The target is Immunity protein 21 of a polymorphic toxin system from Streptosporangiaceae.

Target sequence: MTVNDPKHAESGGLTWVDTLGGPHILVPQSALPYWHGAPMDSSEDEGDYGRACSVQSYIGPIQVGPAEALVISEPWLTTFLAERKALIRWVGANSEQELVDVATEVMDAGSVPEGEELTYTVDEPLILFDSAYGHDDIASEEHLVVDLAPGRYTVRAAYVEHPRAYLILVRFT

Starting minibinder: SEEAEALRQRLLALVAERVERYGLPEQNKRDLERAVDGLLEWAEKAGMPLDFQEELFRDVIERVVEKYVEHEVRLGRIPPR

This is the structural model for those sequences.
């Protein structure tokens, strides 16, 4: 095993959210009861999960009850850098520290590619989780709280190739 | 292209082999095949070289298979590893 030594790799708080092969979703906390994920006996073509799977871009909006949520396509491990208002998505790197270092470096240098963008209004905390899960499952499964100040954001999603790491950045600005 | 289709077939063959190896339900196979096609479409748009795609997507397949196995074990449908 070559994972980071906990004693030397402890940034202390990065929680990574994985999926069962489908997209992640960011759902406003109050809208969670409207998300039912994948029914037990259904394919990814059916239900709320099927709707999420039909989003074909890096990021895309989806209606969840009275609210708009964001689908984040492809099954990359995803975490939130709160101080940077950014999600990092792990495409390829030798360690978490190296991935975070690259993400920080490219954001500081202003060298993140154009990528895709949309406008999104944040009114409450967003919950990041595997879109295959229904709301009843989220508490016992991997998830993150994405706690952004209320406001209207430009959300940009871009793939970054760097000699030391490959990642997708989703930035709220 | 012929090279891209060959890659797709190798990745699908890996999916099939792992599903059979661990006795996973046919639904897992179909779901992972769709994920592979999505990743290939994404990689084409990203301009990613095919050999790098193969390296990365084999890793994704293995990670997702591991989650499928853990899930099926938790449900009592297959024995623990």
């Amino acid at each position: 095993m070559t994972v980071n030594d906990p004693k030397h790799a402890e940034s202390g708080g990065l929680t990574w959210v994985d999926t069962l092969g489908g997209p992640h979703i960011l759902v406003p906390q109050s809208a969670l009861p409207y998300w039912h994920g994948a029914p037990m006996d259904s394919s990814e073509d059916e239900g709320d999960y099927g709707r999420a799977c039909s989003v074909q871009s890096y990021i895309g909006p989806i209606q969840v009850g009275p609210a708009e949520a964001l689908v984040i396509s492809e099954p990359w491990l995803t975490t939130f850098l709160a101080e940077r208002k950014a999600l990092i998505r792990w495409v390829g790197a030798n360690s978490e520290q190296e991935l975070v270092d690259v993400a920080t470096e490219v954001m500081d240098a202003g060298s993140v590619p154009e990528g895709e963008e949309l406008t999104y209004t944040v009114d409450e905390p967003l919950i990041l989780f595997d879109s295959a899960y229904g709301h009843d499952d989220i508490a016992s499964e991997e998830h993150l709280v994405v706690d952004l100040a209320p406001g209207r954001y430009t959300v940009r999603a871009a793939y970054v190739e760097h000699p030391r790491a490959y990642l997708i950045l989703v930035r709220f600005t | 292209s012929e090279e891209a289709e060959a890659l797709r077939q190798r990745l699908l063959a890996l999916v099939a082999e792992r599903v059979e190896r661990y006795g996973l339900p046919e639904q897992n196979k179909r779901d992972l095949e769709r994920a592979v096609d999505g990743l290939l479409e994404w990689a084409e748009k990203a301009g990613m070289p095919l050999d790098f795609q193969e390296e990365l997507f084999r890793d994704v397949i293995e990670r997702v298979v591991e989650k499928y196995v853990e899930h099926e074990v938790r449900l009592g449908r297959i024995p623990p590893r």

All structures and outcomes here are computed rather than measured, so read every effect on binding as a prediction.

The first mutant, L56W/R63Y, is far inferior by the score to the starting design, which remains the parent sequence. On binder helix 3, L56 rests against target V91, while R63 makes a salt bridge with target D18 and a hydrogen bond to the P75 backbone. With the two aromatics, the binder docks differently: W56 lies against target A38, Y49 and A132, and Y63 against G21 through P23. Neither swap can be blamed alone.

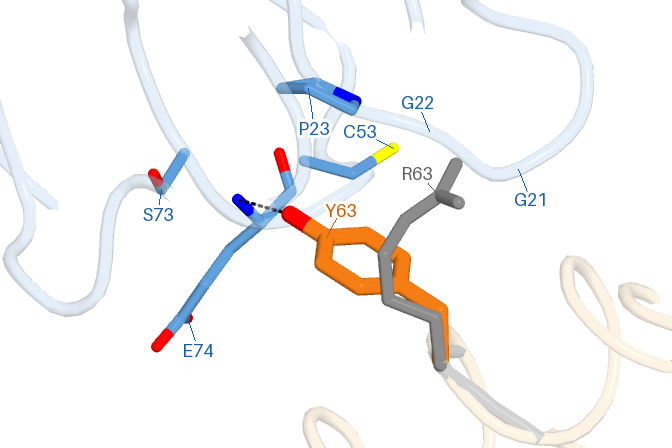
R63Y near target G21, G22, P23 and E74, with the old binder overlaid on the new pose, the old side chain gray, the new one orange and target residues blue. Here and below, any dashes link polar atoms that lie close in one sampled model; the text goes by what most predictions agree on, which may be fewer bonds.

K67T is inferior by the score. On helix 3, threonine keeps the contact with target L20 and hydrogen-bonds to D18, but loses the lysine's salt bridge to E142. These acidic loops probably prefer a long, positive side chain.

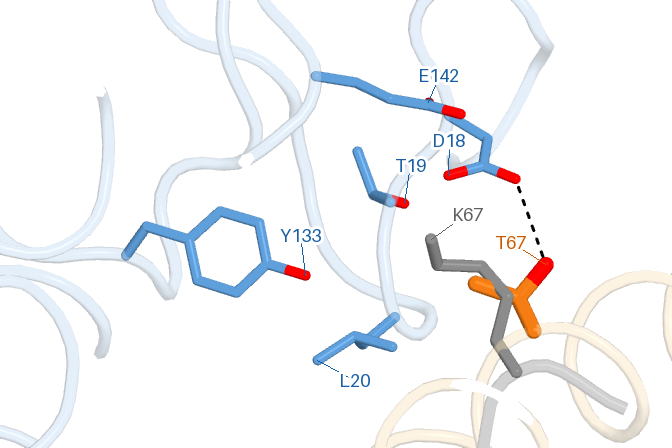
K67T beside target D18, L20 and E142.

E41R is superior by the score and joins the parent sequence. Both side chains at this helix 2 position only graze target Q56, so direct contacts don't explain the gain. Reversing the charge may simply suit an acidic target.

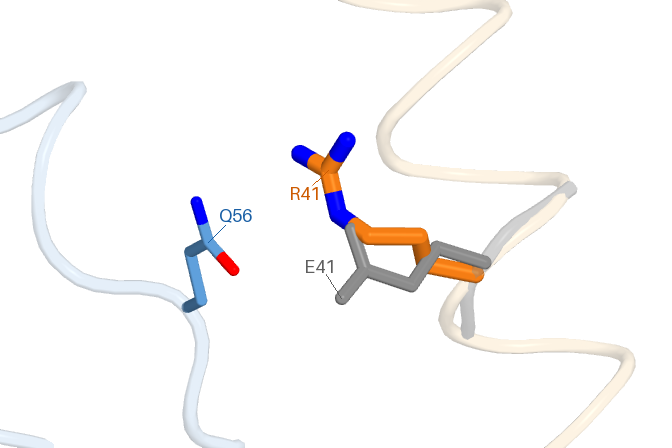
E41R with target Q56.

With R74E, the design is inferior by the score. The helix 3 arginine pairs with target E141, whereas glutamate finds no lasting partner, as one would expect when attraction gives way to like charge.

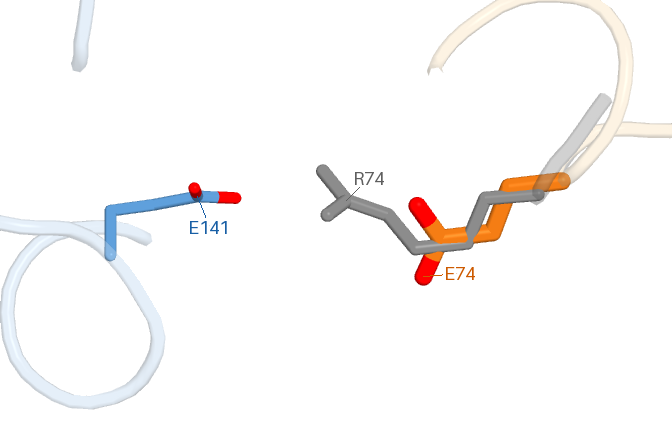
R74E with target E141.

By the score, K67L is inferior to the parent sequence. Leucine still leans on target D18 but cannot form the salt bridge to E142. A polar and a hydrophobic replacement have now both fallen short, which points to the lysine's charge.

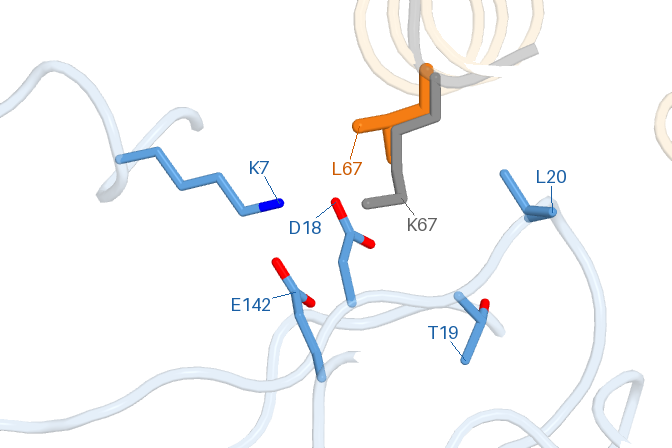
K67L among target D18, L20 and E142.

The double mutant L39F/E66D is far inferior by the score. On helix 2, phenylalanine keeps leucine's packing against target P75 and W76 and also touches E74, but the binder's backbone hydrogen bond to E74 disappears. On helix 3, E66 sits near the like-charged target D5, while D66 contacts nothing consistently. I suspect the ring is too bulky, though the swaps aren't tested apart.

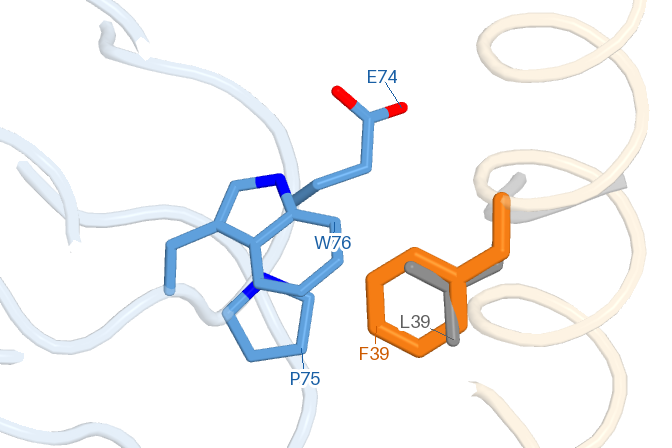
L39F against target E74, P75 and W76.

R34M comes out inferior by the score. Methionine preserves this helix 2 position's contact with target C53 but gives up the salt bridge to E46, and binder L39 and R63 each lose a contact too. Positive charge seems useful beside this acidic stretch of the target.

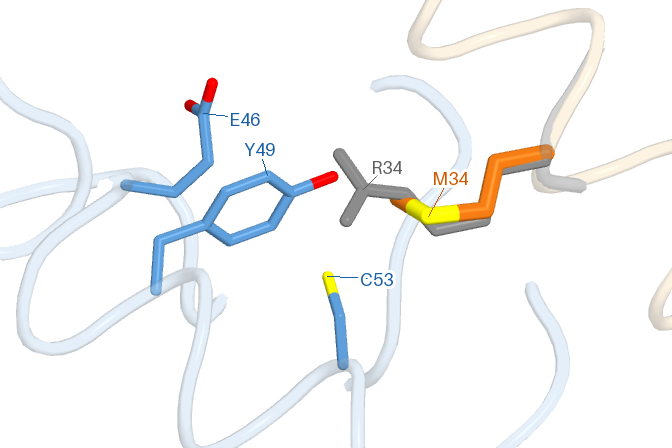
R34M near target E46, Y49 and C53.

The F57L swap is inferior by the score. Phenylalanine reaches from helix 3 to target W76, whereas leucine makes no stable contact, probably because it is too short to meet the indole ring.

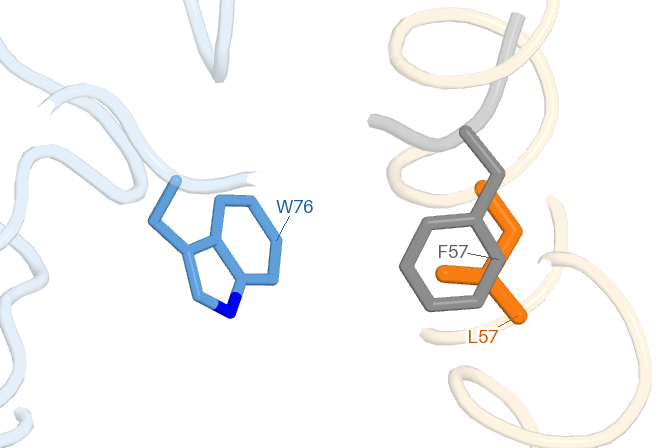
F57L with target W76.

D31S/E66R is about level by the score and is not carried forward. On helix 2, serine removes a like-charge encounter with target E46 and hydrogen-bonds to E44, but drops the packing against Y49. Binder R66 forms a salt bridge with target D5, yet also approaches the positive K7. The gains and costs may cancel.

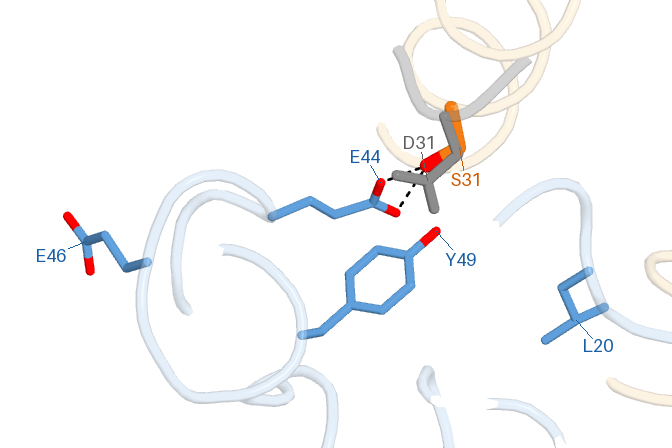
D31S among target E44, E46 and Y49.

For L39P/E66N, the result is far inferior by the score. Proline touches target E74 and P75 but loses W76 and the backbone hydrogen bond to E74, while N66 has no persistent partner. Proline lacks an amide hydrogen and tends to distort helices, making it the likelier cause. Both replacements of binder L39 suggest that leucine's shape matters, although each comes with a swap at 66.

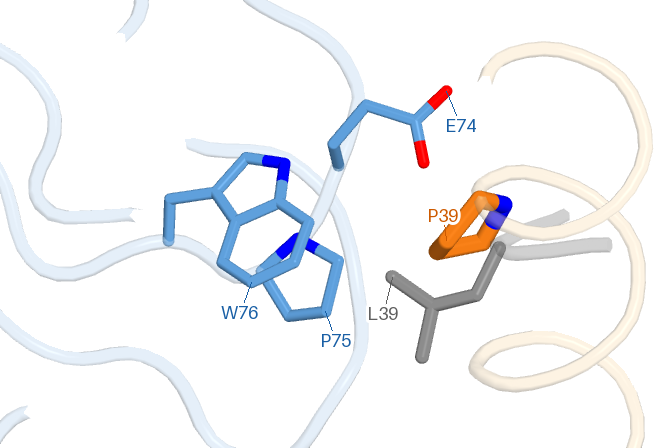
L39P beside target E74, P75 and W76.

K45E leaves the score essentially unchanged, and the parent sequence keeps its lysine. That helix 2 side chain donates a hydrogen bond to the backbone of target Q56, and glutamate puts nothing in its place, so the bond appears dispensable.

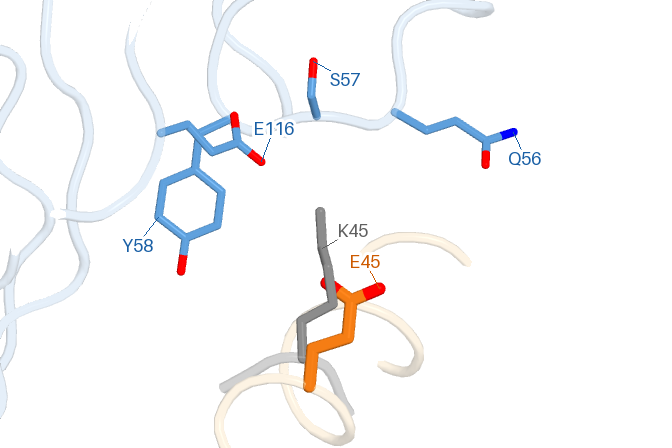
K45E near target Q56, Y58 and E116.

G38R/D59A is comparable by the score and is set aside. On helix 2, glycine only brushes target E74, whereas arginine hydrogen-bonds to the G21 backbone. Position 59 on helix 3 stays marginal, skimming target N4 either way. Binder R34 meanwhile trades target E46 and C53 for E44, which may offset the new bond.

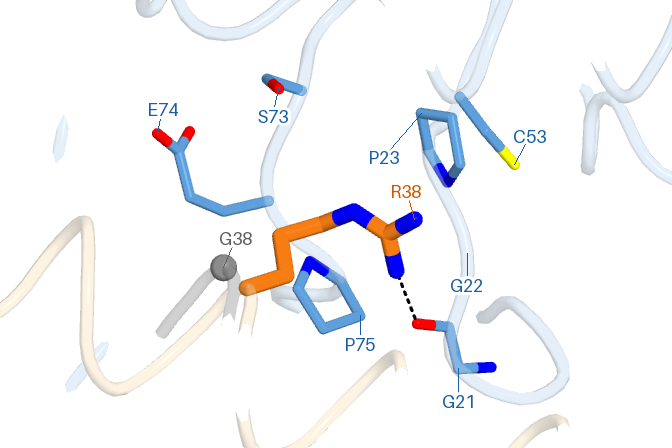
G38R with target G21, C53 and E74.

The single mutant R63L is far inferior by the score. Leucine retains contact with target D5 but loses the D18 salt bridge, the hydrogen bond to the P75 backbone and the packing against L77. Binder F57 also comes off target W76. Together with the earlier tyrosine mutant, this suggests that the arginine anchors helix 3 through both reach and charge.

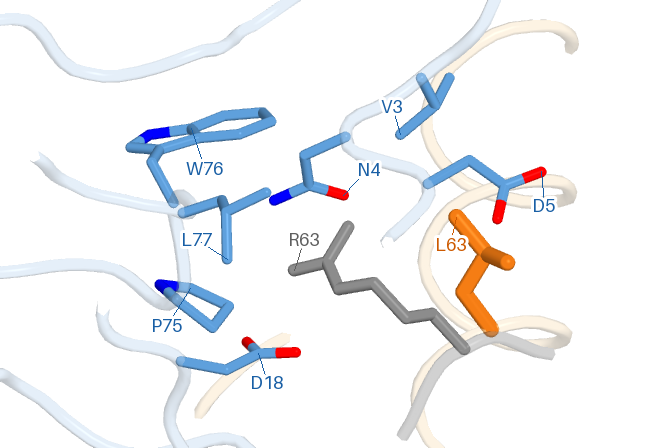
R63L among target D5, D18, P75 and L77.

V64T proves inferior by the score. The helix 3 valine sits against target L20 and G21, and threonine keeps only L20. The two are similar in size, so the likely cost is a hydroxyl where a methyl fits better.

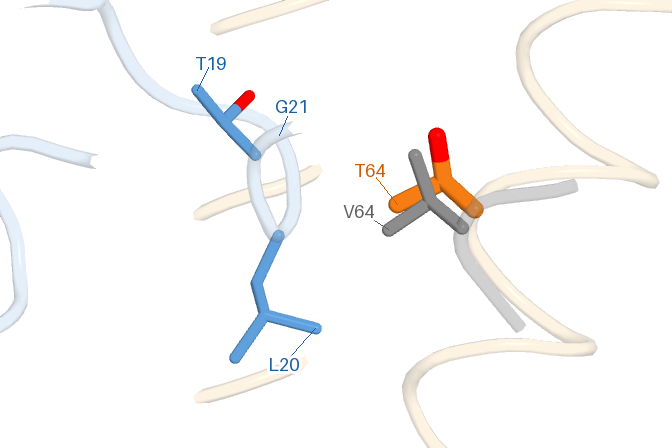
V64T against target T19, L20 and G21.

By the score, A13R/W42Q is superior, and both swaps enter the parent sequence. On helix 2, tryptophan hydrogen-bonds to target Y58 and spreads across Y58, E74, W76, V91, Y159 and I168. Glutamine keeps the packing against Y58 and E74 and hydrogen-bonds to W76 and the S73 backbone, while its own backbone bonds to Y58. Well-placed polar groups may serve this site better than bulk. Position 13 on helix 1 has no regular target contact before or after, but its added charge could help, so the credit belongs to the pair.

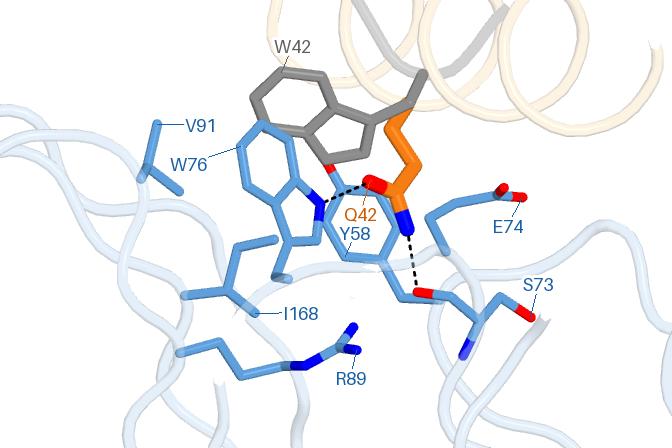
W42Q among target Y58, S73, E74 and W76.

A43G is roughly equivalent by the score, and alanine stays. Neither residue engages the target from this helix 2 position. Binder Q42 loses its backbone hydrogen bond to target Y58, apparently at little cost.

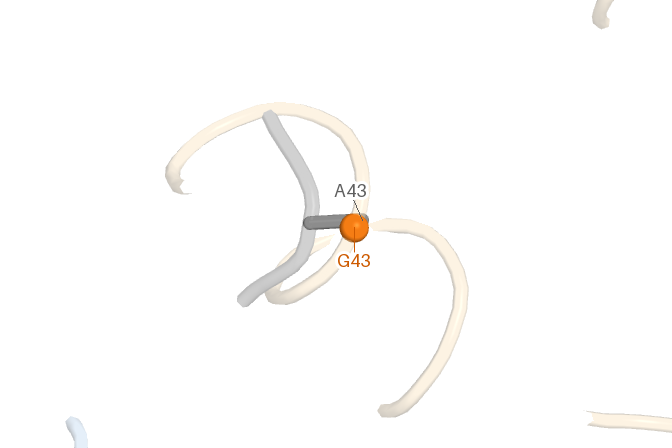
A43G, with no target residue close enough to draw.

M48F is inferior by the score. From the loop between helices 2 and 3, methionine lies against target Y159, and phenylalanine keeps that contact and adds E161. Binder L56, however, loses touch with target W76. A rigid ring may fit less easily than the flexible methionine.

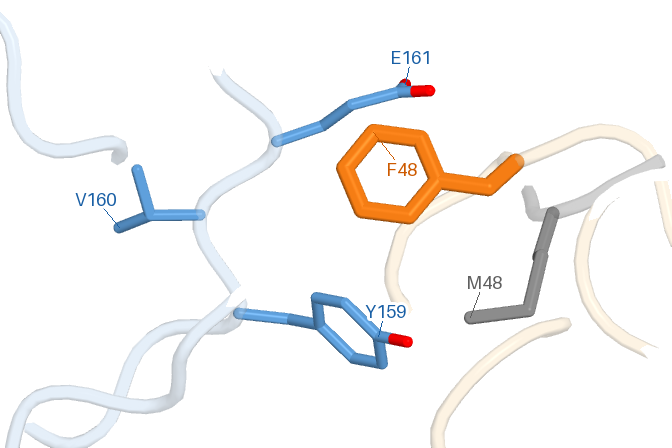
M48F beside target Y159, V160 and E161.

The best design overall is A13R/E41R/W42Q, which is far superior to the start by the score and has a confidently predicted interface.

Final sequence: SEEAEALRQRLLRLVAERVERYGLPEQNKRDLERAVDGLLRQAEKAGMPLDFQEELFRDVIERVVEKYVEHEVRLGRIPPR

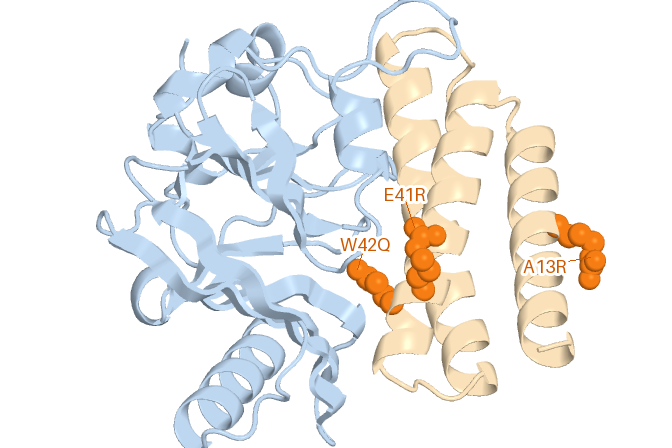
The whole final complex, with the target pale blue, the binder pale orange and the side chains of A13R, E41R and W42Q as orange spheres.

The predictions favor a binder whose helices 2 and 3 offer long, positive side chains to the target's acidic loops. Binder R63, paired with target D18 and bonded to the P75 backbone, has the strongest support. Binder R34 near target E46, K67 near target D18 and E142, and R74 against target E141 follow the same pattern. Arginine is also preferred to glutamate at binder position 41, though charge seems to matter little at 45.

Among those charges, the models favor hydrophobic side chains that fit closely: binder L39 and F57 on target W76, V64 near target L20, G21 and P75, and the flexible M48 on target Y159. At binder position 42, a hydrogen-bonding glutamine suits target Y58, S73 and W76, at least alongside binder R13. On the binder, the predictions argue against removing the positive charge at 34, 63, 67 or 74, shortening 57, making 64 polar or placing a ring at 48, and probably against a ring or proline at 39.